Scientist: The target is a CENP-V/GFA domain-containing protein from Betaproteobacteria: MHQGSCHCGAVRLRLPSTPTVATKCNCSLCRRIGGPWVYFELGTVEFEGHPEHTVAYVQGDRTLSTIHCRTCGCVTHWEPLPPTPGTRHGVNLGNFDPALIASVRVRRFDGAETWTFLDE

The starting antibody Fv, numbered sequentially along each chain, is: VH: QVQLVQSGAEVKKPGSSVKVSCKASGYFFNSNYINWVRQAPGQGLEYLGIILSLYESTNYNEKFKGRVTITADKSTSTAYMELSSLRSEDTAVYYCARGVTFVQNEELAKEVWGQGTMVTVSS VL: DVVMTQSPLSLPVTLGQPASISCRSSQSLLNEYGEQTLYWFQQRPGQSPRRLIYQASNRDSGVPDRFSGSGSGTDFTLKISRVEAEDVGVYYCMQDTGGLYTFGQGTKLEIK

A model of the two together, with the target as the first chain:
């Protein structure tokens, strides 16, 4: 069981399983957030403090929102719009123990231009 | 360990409605990811729909569109399935389940089924 | 609507012999992530269903290794290398397209 949180601790996350691969996206928003992202089926990650202590940010084609702690600003995850069963969402692995981050294989994704993985 | 405990058997008249509950207990989890499946006597499994209670979002089998409503109450960790305009062909055991498509079957993502709720529709 | 077709619907097997169950879908079950969204379930008499195989070929923990799944696209197979008495029950394949599931008709496995 892997648990993470925003810096101030008000928003907490528990992953349903151990991730082995994460995605580092280079688009304008993702490079500011830092990532990398791990993906899970929507509804399988457990949250405390969300939605009560979080803020959604929507931009671009408005197909997703990034979610950040209202107090410390850390982005915890993103959610599709609409939040439809059977879809996936991304969790910002930066909110977890560095040992977990070091253990995953990171794939680079060109979200800025081509929408393709770069290392393959 | 996570368990899904369903409400008791019901006998209903044609044209009425039934509401079956499914309470999650054991570990924490916001039991927000609940599927509903039914099985008529001697027949196969039939999917009804799903709820993600955190988002209040649902998806229903088109066959039941307009007759099925799935809801949840996060404060009690309970999901509900309501089927209206009941007919004799709706006589079945109704199951709630979670984790049936999860990629890894770990403790909190483990596949769990309720014990089933028999609903009998007879005149 | 995705249609799932199992064969055979009735499968009498001699104890200790292999068994094979086929499942066909009306469309490819390969999703945009490269995953085969096909699942196998066992339902023993009087019990709730239990998943055996996820994503066509992966055994769940606690499932004996005599069970194996294979296939891709539209054709899938569940095999039991040596049938045991505890394997009696009904086996279902199931597909997942965008969170909407469809079960096959079921295959009743019996010891003859």
């Amino acid at each position: 069981m892997h648990q993470g949180s925003c810096h101030c601790g008000a928003v907490r996350l528990r992953l349903p399983s151990t991730p082995t691969v994460a995605t580092k996206c280079n688009c304008s928003l993702c490079r500011r957030i830092g990532g990398p992202w791990v993906y899970f089926e929507l509804g399988t990650v457990e949250f405390e403090g969300h939605p009560e202590h979080t803020v959604a940010y929507v931009q671009g084609d408005r197909t997703l929102s990034t979610i950040h702690c209202r107090t410390c600003g850390c982005v915890t995850h993103w959610e599709p719009l609409p939040p439809t069963p059977g879809t996936r969402h991304g969790v910002n692995l930066g909110n977890f123990d560095p040992a977990l981050i070091a253990s995953v294989r990171v794939r680079r994704f060109d979200g800025a231009e081509t929408w393709t993985f770069l290392d393959e | 360990q996570v368990q899904l405990v369903q409400s008791g058997a019901e006998v209903k008249k044609p044209g009425s409605s039934v509401k079956v509950s499914c309470k999650a207990s054991g570990y924490f989890f916001n039991s927000n990811y609940i599927n509903w499946v039914r099985q008529a006597p001697g027949q196969g499994l039939e999917y009804l729909g799903i709820i993600l209670s955190l988002y209040e979002s649902t998806n229903y089998n088109e066959k039941f569109k307009g007759r099925v409503t799935i809801t949840a109450d996060k404060s009690t960790s309970t999901a509900y399935m309501e089927l209206s305009s009941l007919r004799s062909e709706d006589t079945a055991v109704y199951y709630c389940a979670r984790g049936v498509t999860f990629v890894q079957n770990e403790e909190l993502a483990k596949e769990v089924w309720g014990q089933g709720t028999m609903v009998t529709v007879s005149s | 609507d995705v249609v799932m077709t199992q064969s055979p619907l009735s499968l009498p097997v001699t104890l200790g012999q292999p068994a094979s169950i086929s499942c066909r879908s009306s469309q490819s079950l390969l999703n945009e992530y490269g995953e085969q969204t096909l699942y196998w379930f066992q339902q023993r008499p009087g019990q709730s269903p239990r998943r055996l195989i996820y994503q066509a070929s992966n055994r769940d923990s606690g499932v004996p290794d005599r069970f194996s799944g294979s296939g891709s696209g539209t054709d899938f197979t569940l095999k039991i290398s040596r049938v045991e008495a505890e394997d009696v029950g009904v086996y279902y394949c199931m597909q997942d397209t965008g969170g909407l599931y469809t079960f096959g008709q079921g295959t009743k496995l019996e010891i003859k």

Colleague: All structures and binding changes here are computed predictions, not laboratory measurements.

Scientist: The first step is heavy Y33->N/E56->G. Y33 hydrogen-bonds to target E41 and lies against E41, G43 and T44; E56 has no stable contact. Is binding predicted to improve?

Colleague: Yes, and this becomes the current lead. Heavy N33 hydrogen-bonds to the target L42 backbone, while heavy T101 takes over bonding to E41. The smaller residue may suit this loop better, though the glycine could contribute.

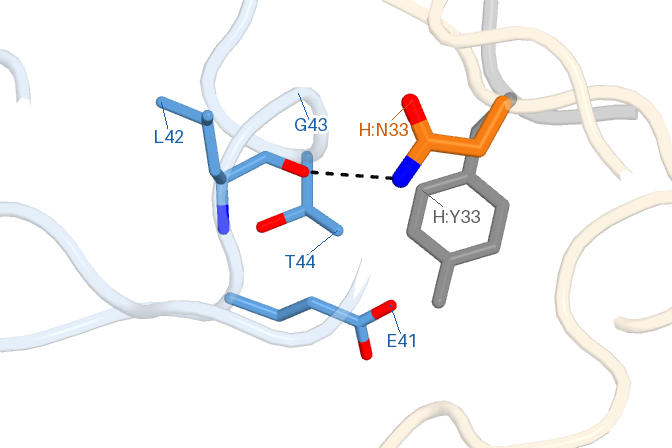
Heavy Y33->N beside target E41 to T44, with the old side chain gray, the new one orange and target residues blue. Only one of the repeated predictions is pictured each time, with dashes for its possible hydrogen bonds; the text follows the consensus of the predictions, so the two can differ.

Scientist: In light Y33->H/E35->M, the old tyrosine rests on target R88 and the glutamate forms a salt bridge with it. Claim: the variant is a better predicted binder. Agree or disagree?

Colleague: Disagree; it is predicted to bind far worse, with no reliable placement on the target. Losing the negative charge beside that arginine is a plausible cause.

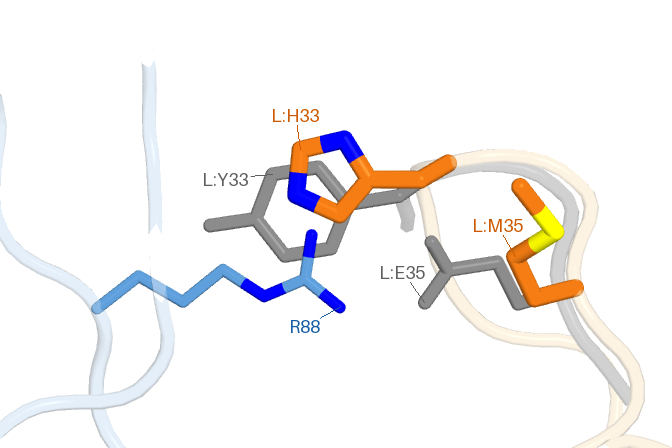
Light Y33->H/E35->M overlaid on the earlier pose, beside target R88.

Scientist: Take heavy S31->R/N33->L with light E35->Y. S31 touches target E46, N33 bonds to the L42 backbone, and E35 pairs with R88. Is predicted binding stronger or weaker?

Colleague: Much weaker, and the pose is uncertain. Leucine's side chain cannot hydrogen-bond and tyrosine cannot form the salt bridge, so lost polar contacts may be responsible.

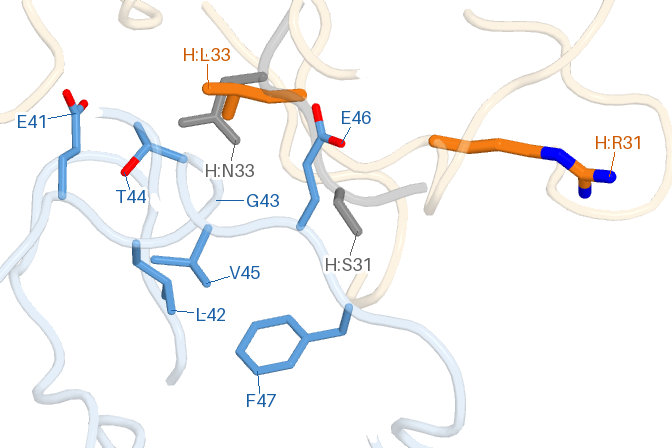
Heavy S31->R/N33->L with target E41 to F47.

Scientist: Next is heavy N33->Y/N59->R with light G99->T. N33 bonds to target L42, N59 rests on P85, and G99 grazes P85 and G86. The predicted effect?

Colleague: Negative. Heavy R59 gains a hydrogen bond to the target P85 backbone, but the restored tyrosine only lies against G43 and T44. The L42 bond disappears, as does heavy T101's bond to E41, and these losses probably outweigh the gain.

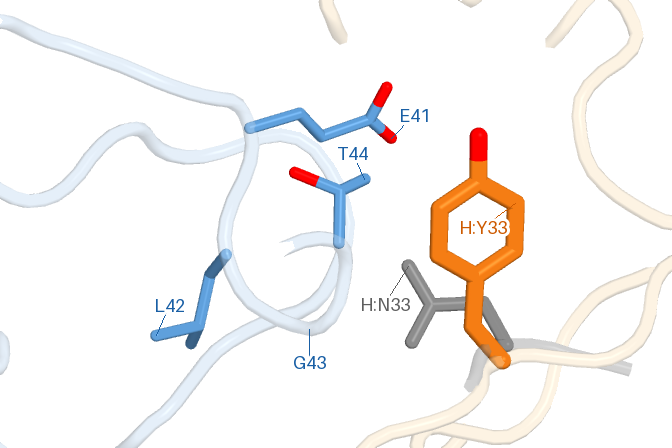
Heavy N33->Y with target E41 to T44.

Scientist: Heavy S31->K/V103->I replaces a serine touching target E46 and a valine brushing S17. Does predicted recognition improve?

Colleague: No, it worsens greatly. Heavy K31 contacts target E46 and F47 and bonds to the F47 backbone, while heavy I103 settles against S17. These added contacts do not explain the loss.

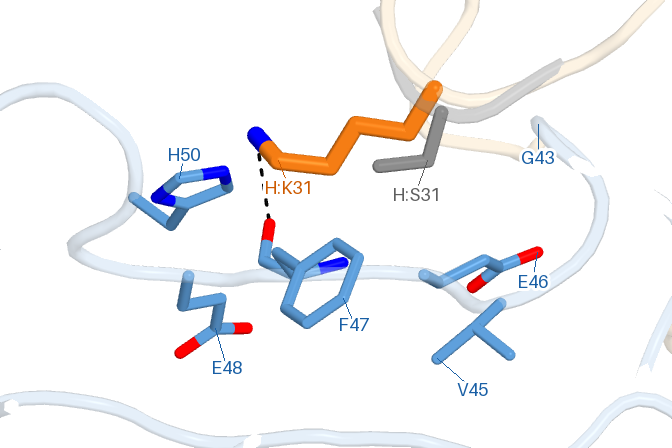
Heavy S31->K near target V45 to E48.

Scientist: Quick check on heavy N59->W with light N31->D, where N59 rests on target P85 and N31 only skims R88: predicted gain, loss or wash?

Colleague: A large loss. Heavy W59 stays on target P85, light D31 forms a salt bridge with R88, and heavy F102 replaces heavy A109 against P16. The cause is unclear, but a new salt bridge evidently guarantees nothing.

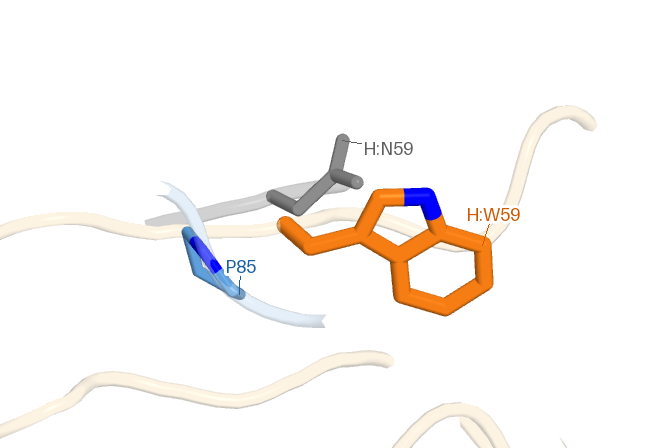
Heavy N59->W beside target P85.

Scientist: Now heavy Y55->T/F102->L/L108->Y. Y55 contacts target L42 and P83 and hydrogen-bonds to E79, F102 touches T44, and L108 touches R14 and E46. Is this a predicted improvement?

Colleague: No, a severe regression, without a dependable pose. Threonine is probably too short to replace both the ring and the distant hydroxyl of heavy Y55, although the other changes may share the blame.

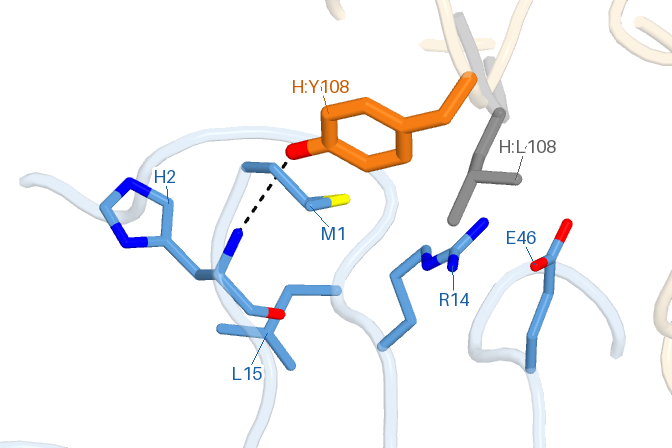
Heavy L108->Y near target M1, R14 and E46.

Scientist: In heavy S31->G/N32->F, the serine contacts target E46 and the asparagine grazes G43. Suppose I claim better predicted binding. Do you agree?

Colleague: I disagree; it comes out worse. Heavy F28 gains a backbone hydrogen bond to target E46, but both new residues only brush the target. Losing the serine's contact may matter, and the new ring adds little.

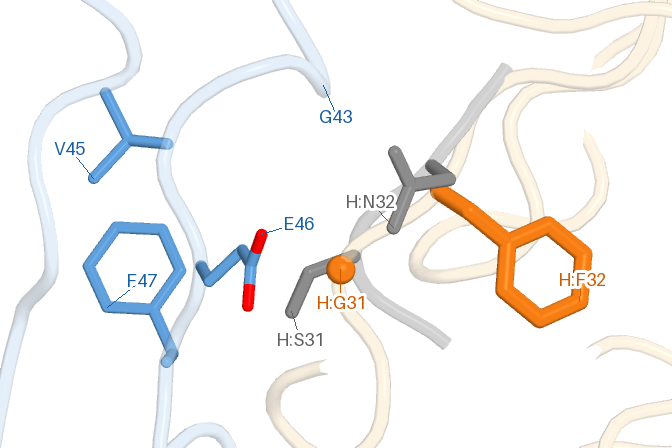
Heavy S31->G/N32->F with target G43 and V45 to F47.

Scientist: What about heavy L108->E with light E32->D? L108 lies against target R14 and E46, while E32 has no lasting contact. Stronger or weaker in the prediction?

Colleague: Neither, about on par, so the current lead stays. Heavy E108 forms a salt bridge with target R14, perhaps just compensating for the leucine's lost packing. Light D32 remains unengaged.

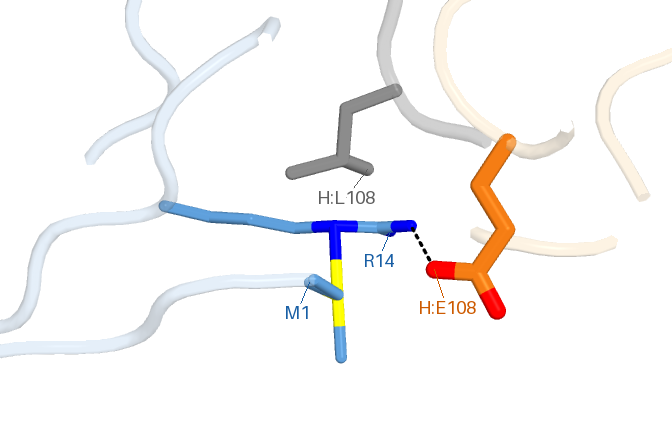
Heavy L108->E near target M1 and R14, with the old binder overlaid on the new pose.

Scientist: Heavy L54->I/Y55->L changes the leucine against target F47 and the tyrosine against L42, E79 and P83. What is the effect on modelled binding?

Colleague: Strongly negative, and no trustworthy pose emerges. Both variants replacing heavy Y55 fare badly, suggesting that its ring and its bond to target E79 matter, though neither changes it alone.

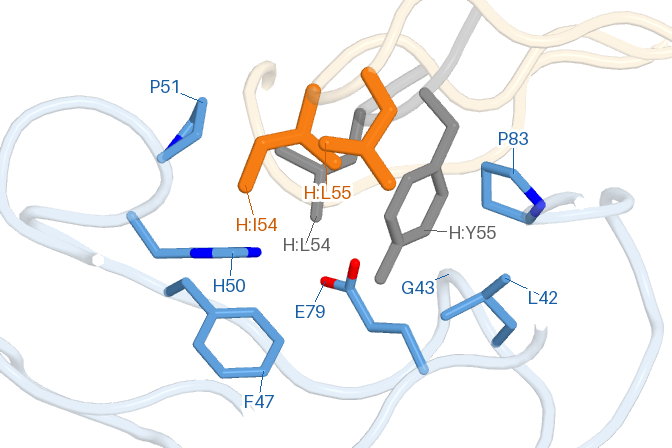
Heavy L54->I/Y55->L near target L42, F47, E79 and P83.

Scientist: In heavy F28->I/N33->H, F28 lies against target E46 and E48, while N33 bonds to L42 and touches G43. Does this confer better predicted recognition?

Colleague: Yes, and it becomes the current lead. Heavy I28 keeps both contacts and adds a backbone hydrogen bond to target E46. Heavy H33 bonds to the G43 backbone, and heavy S31 reaches F47. Heavy L54 shifts from target F47 to P51, and heavy T101 loses its E41 bond. Better backbone pairing may explain the gain, with either change contributing.

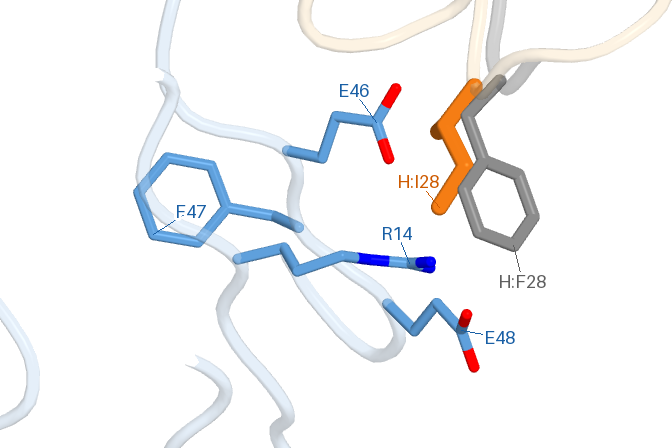
Heavy F28->I with target R14 and E46 to E48.

Scientist: Heavy L52->S/A109->G shrinks a leucine contacting target L42 and P85 and an alanine skimming P16. Predicted gain, loss or wash?

Colleague: A steep loss, leaving the binding arrangement uncertain. The leucine bridges two nonpolar target residues, which a small polar serine probably cannot do.

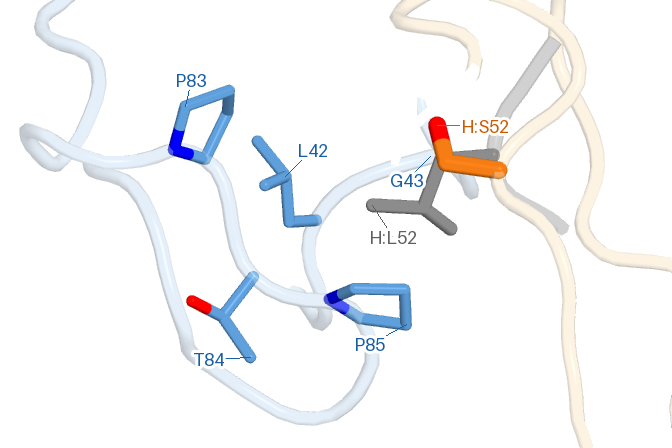
Heavy L52->S near target L42, G43 and P83 to P85.

Scientist: For heavy T58->R/A109->F, the old residues just graze target P85 and P16, respectively. Is binding expected to improve?

Colleague: No, it is neither better nor worse, and neither change is kept. Heavy R58 still grazes target P85, while heavy F109 spreads over R14, L15, P16 and E46. Extra contact there apparently brings little benefit.

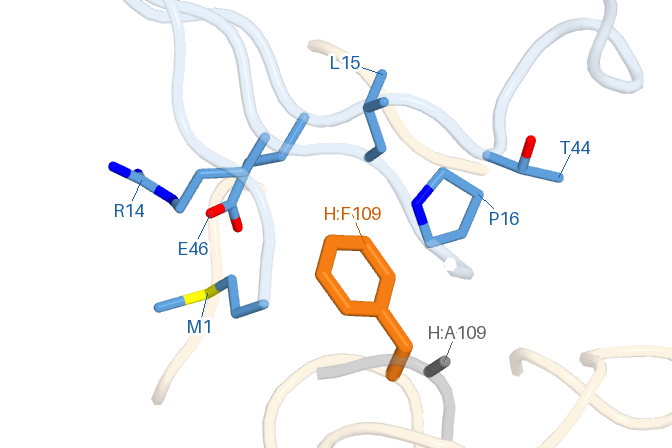
Heavy A109->F near target R14 to P16 and E46.

Scientist: Consider heavy N32->G/V100->F/F102->T. N32 brushes target G43 and E46, V100 has no stable contact, and F102 rests on T44. Claim: this beats the current lead. Agree or disagree?

Colleague: Agree, it is predicted to bind better and becomes the current lead. None of the new residues makes firm contact, but heavy T101 regains its hydrogen bond to target E41. The benefit may be indirect, through loop shape, and cannot be assigned to one change.

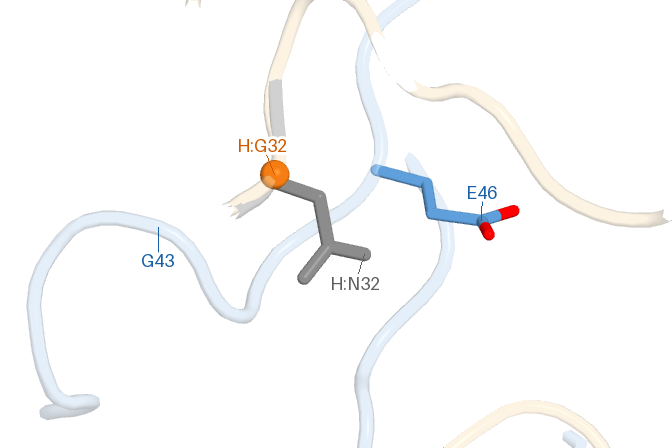
Heavy N32->G with target G43 and E46.

Scientist: In heavy H33->N/S57->Y/A109->W, H33 and S57 bond to the target backbone at G43 and P83, respectively, and A109 touches P16. A stronger or weaker predicted binder?

Colleague: Far weaker. Heavy Y57 lies against target P82 and P83, and heavy W109 bonds to the T44 backbone, but both original bonds vanish. So do those from heavy I28 to target E46 and heavy S31 to V45. The bulky rings may disturb this network, or the histidine may be missed.

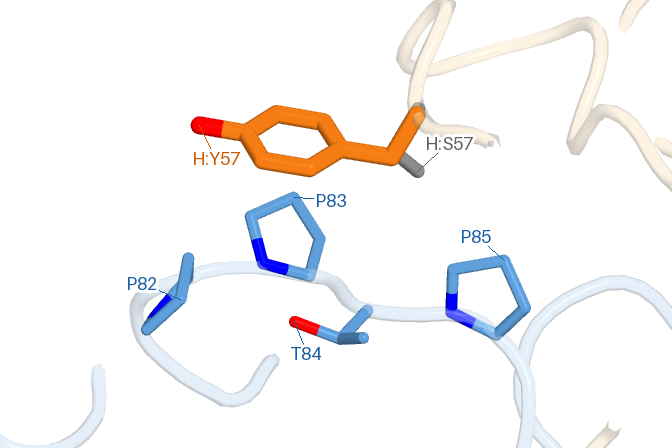
Heavy S57->Y with target P82 to P85.

Scientist: Heavy S57->L with light G98->H replaces the serine bonded to target P83 and a glycine skimming P85 and G86. The predicted effect, briefly?

Colleague: Very negative, with no reliable pose. Leucine lacks the bonding hydroxyl, and either larger side chain could crowd this target loop.

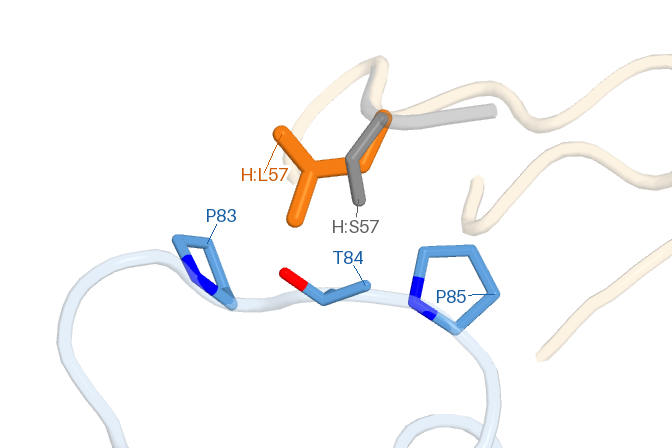
Heavy S57->L overlaid on the earlier pose, beside target P83 to P85.

Scientist: Take heavy G32->Y with light G99->Q. G32 lightly touches target G43, and G99 brushes E41 and G86. Does modelled recognition improve?

Colleague: No, it worsens sharply. Heavy Y32 contacts target T44 and E46, and light Q99 finds no steady partner. Heavy S31 loses its bond to target V45 and its contact with F47, suggesting that the ring displaces its neighbour.

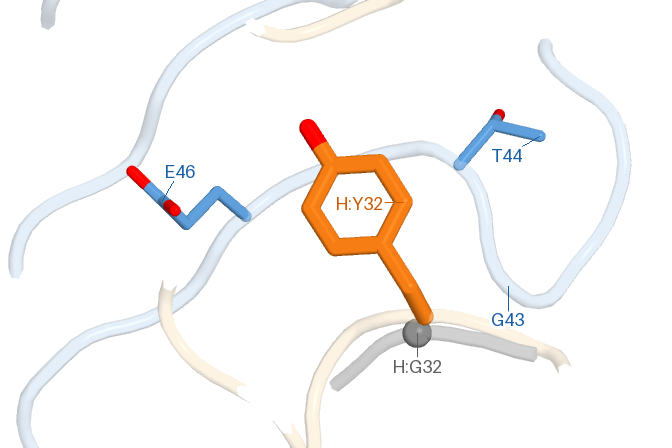
Heavy G32->Y with target G43, T44 and E46.

Scientist: Which design is best overall?

Colleague: The one from step fourteen, carrying heavy F28->I/N32->G/Y33->H/E56->G/V100->F/F102->T and an unchanged light chain. It is predicted to bind far better than the start, with a confidently modelled interface: VH: QVQLVQSGAEVKKPGSSVKVSCKASGYIFNSGHINWVRQAPGQGLEYLGIILSLYGSTNYNEKFKGRVTITADKSTSTAYMELSSLRSEDTAVYYCARGFTTVQNEELAKEVWGQGTMVTVSS VL: DVVMTQSPLSLPVTLGQPASISCRSSQSLLNEYGEQTLYWFQQRPGQSPRRLIYQASNRDSGVPDRFSGSGSGTDFTLKISRVEAEDVGVYYCMQDTGGLYTFGQGTKLEIK

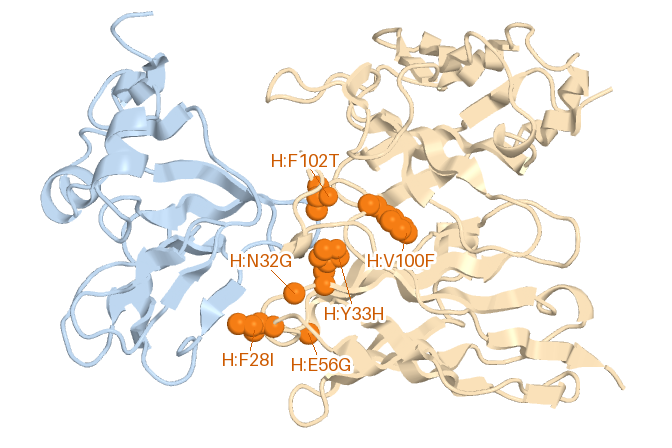
The final complex, with the target pale blue, the binder pale orange and side chains differing from the start as orange spheres.

Scientist: So what does this target want from a binder?

Colleague: The predictions favor hydrogen bonds along target E41 to F47. Heavy I28 bonds through its backbone to E46, the small polar heavy S31 to the V45 and F47 backbone, heavy H33 to the G43 backbone, and heavy T101 to E41.

They also favor nonpolar cover for target L42 and the prolines: heavy I50 and L52 on P85, heavy L54 on P51, and heavy Y55 across L42 and P83, with a bond to E79. Heavy S57 supplies a small hydroxyl for the P83 backbone, while target R88 meets an aromatic ring and an acid in light Y33 and E35.

Because changes come in groups, rules for single positions remain inferences. Still, the predictions argue against replacing heavy S31, L52, Y55 or light E35, and against bulk at heavy 32, 57 or 59 and light 98 or 99. They favor preserving the hydrogen-bond network over simply adding contact.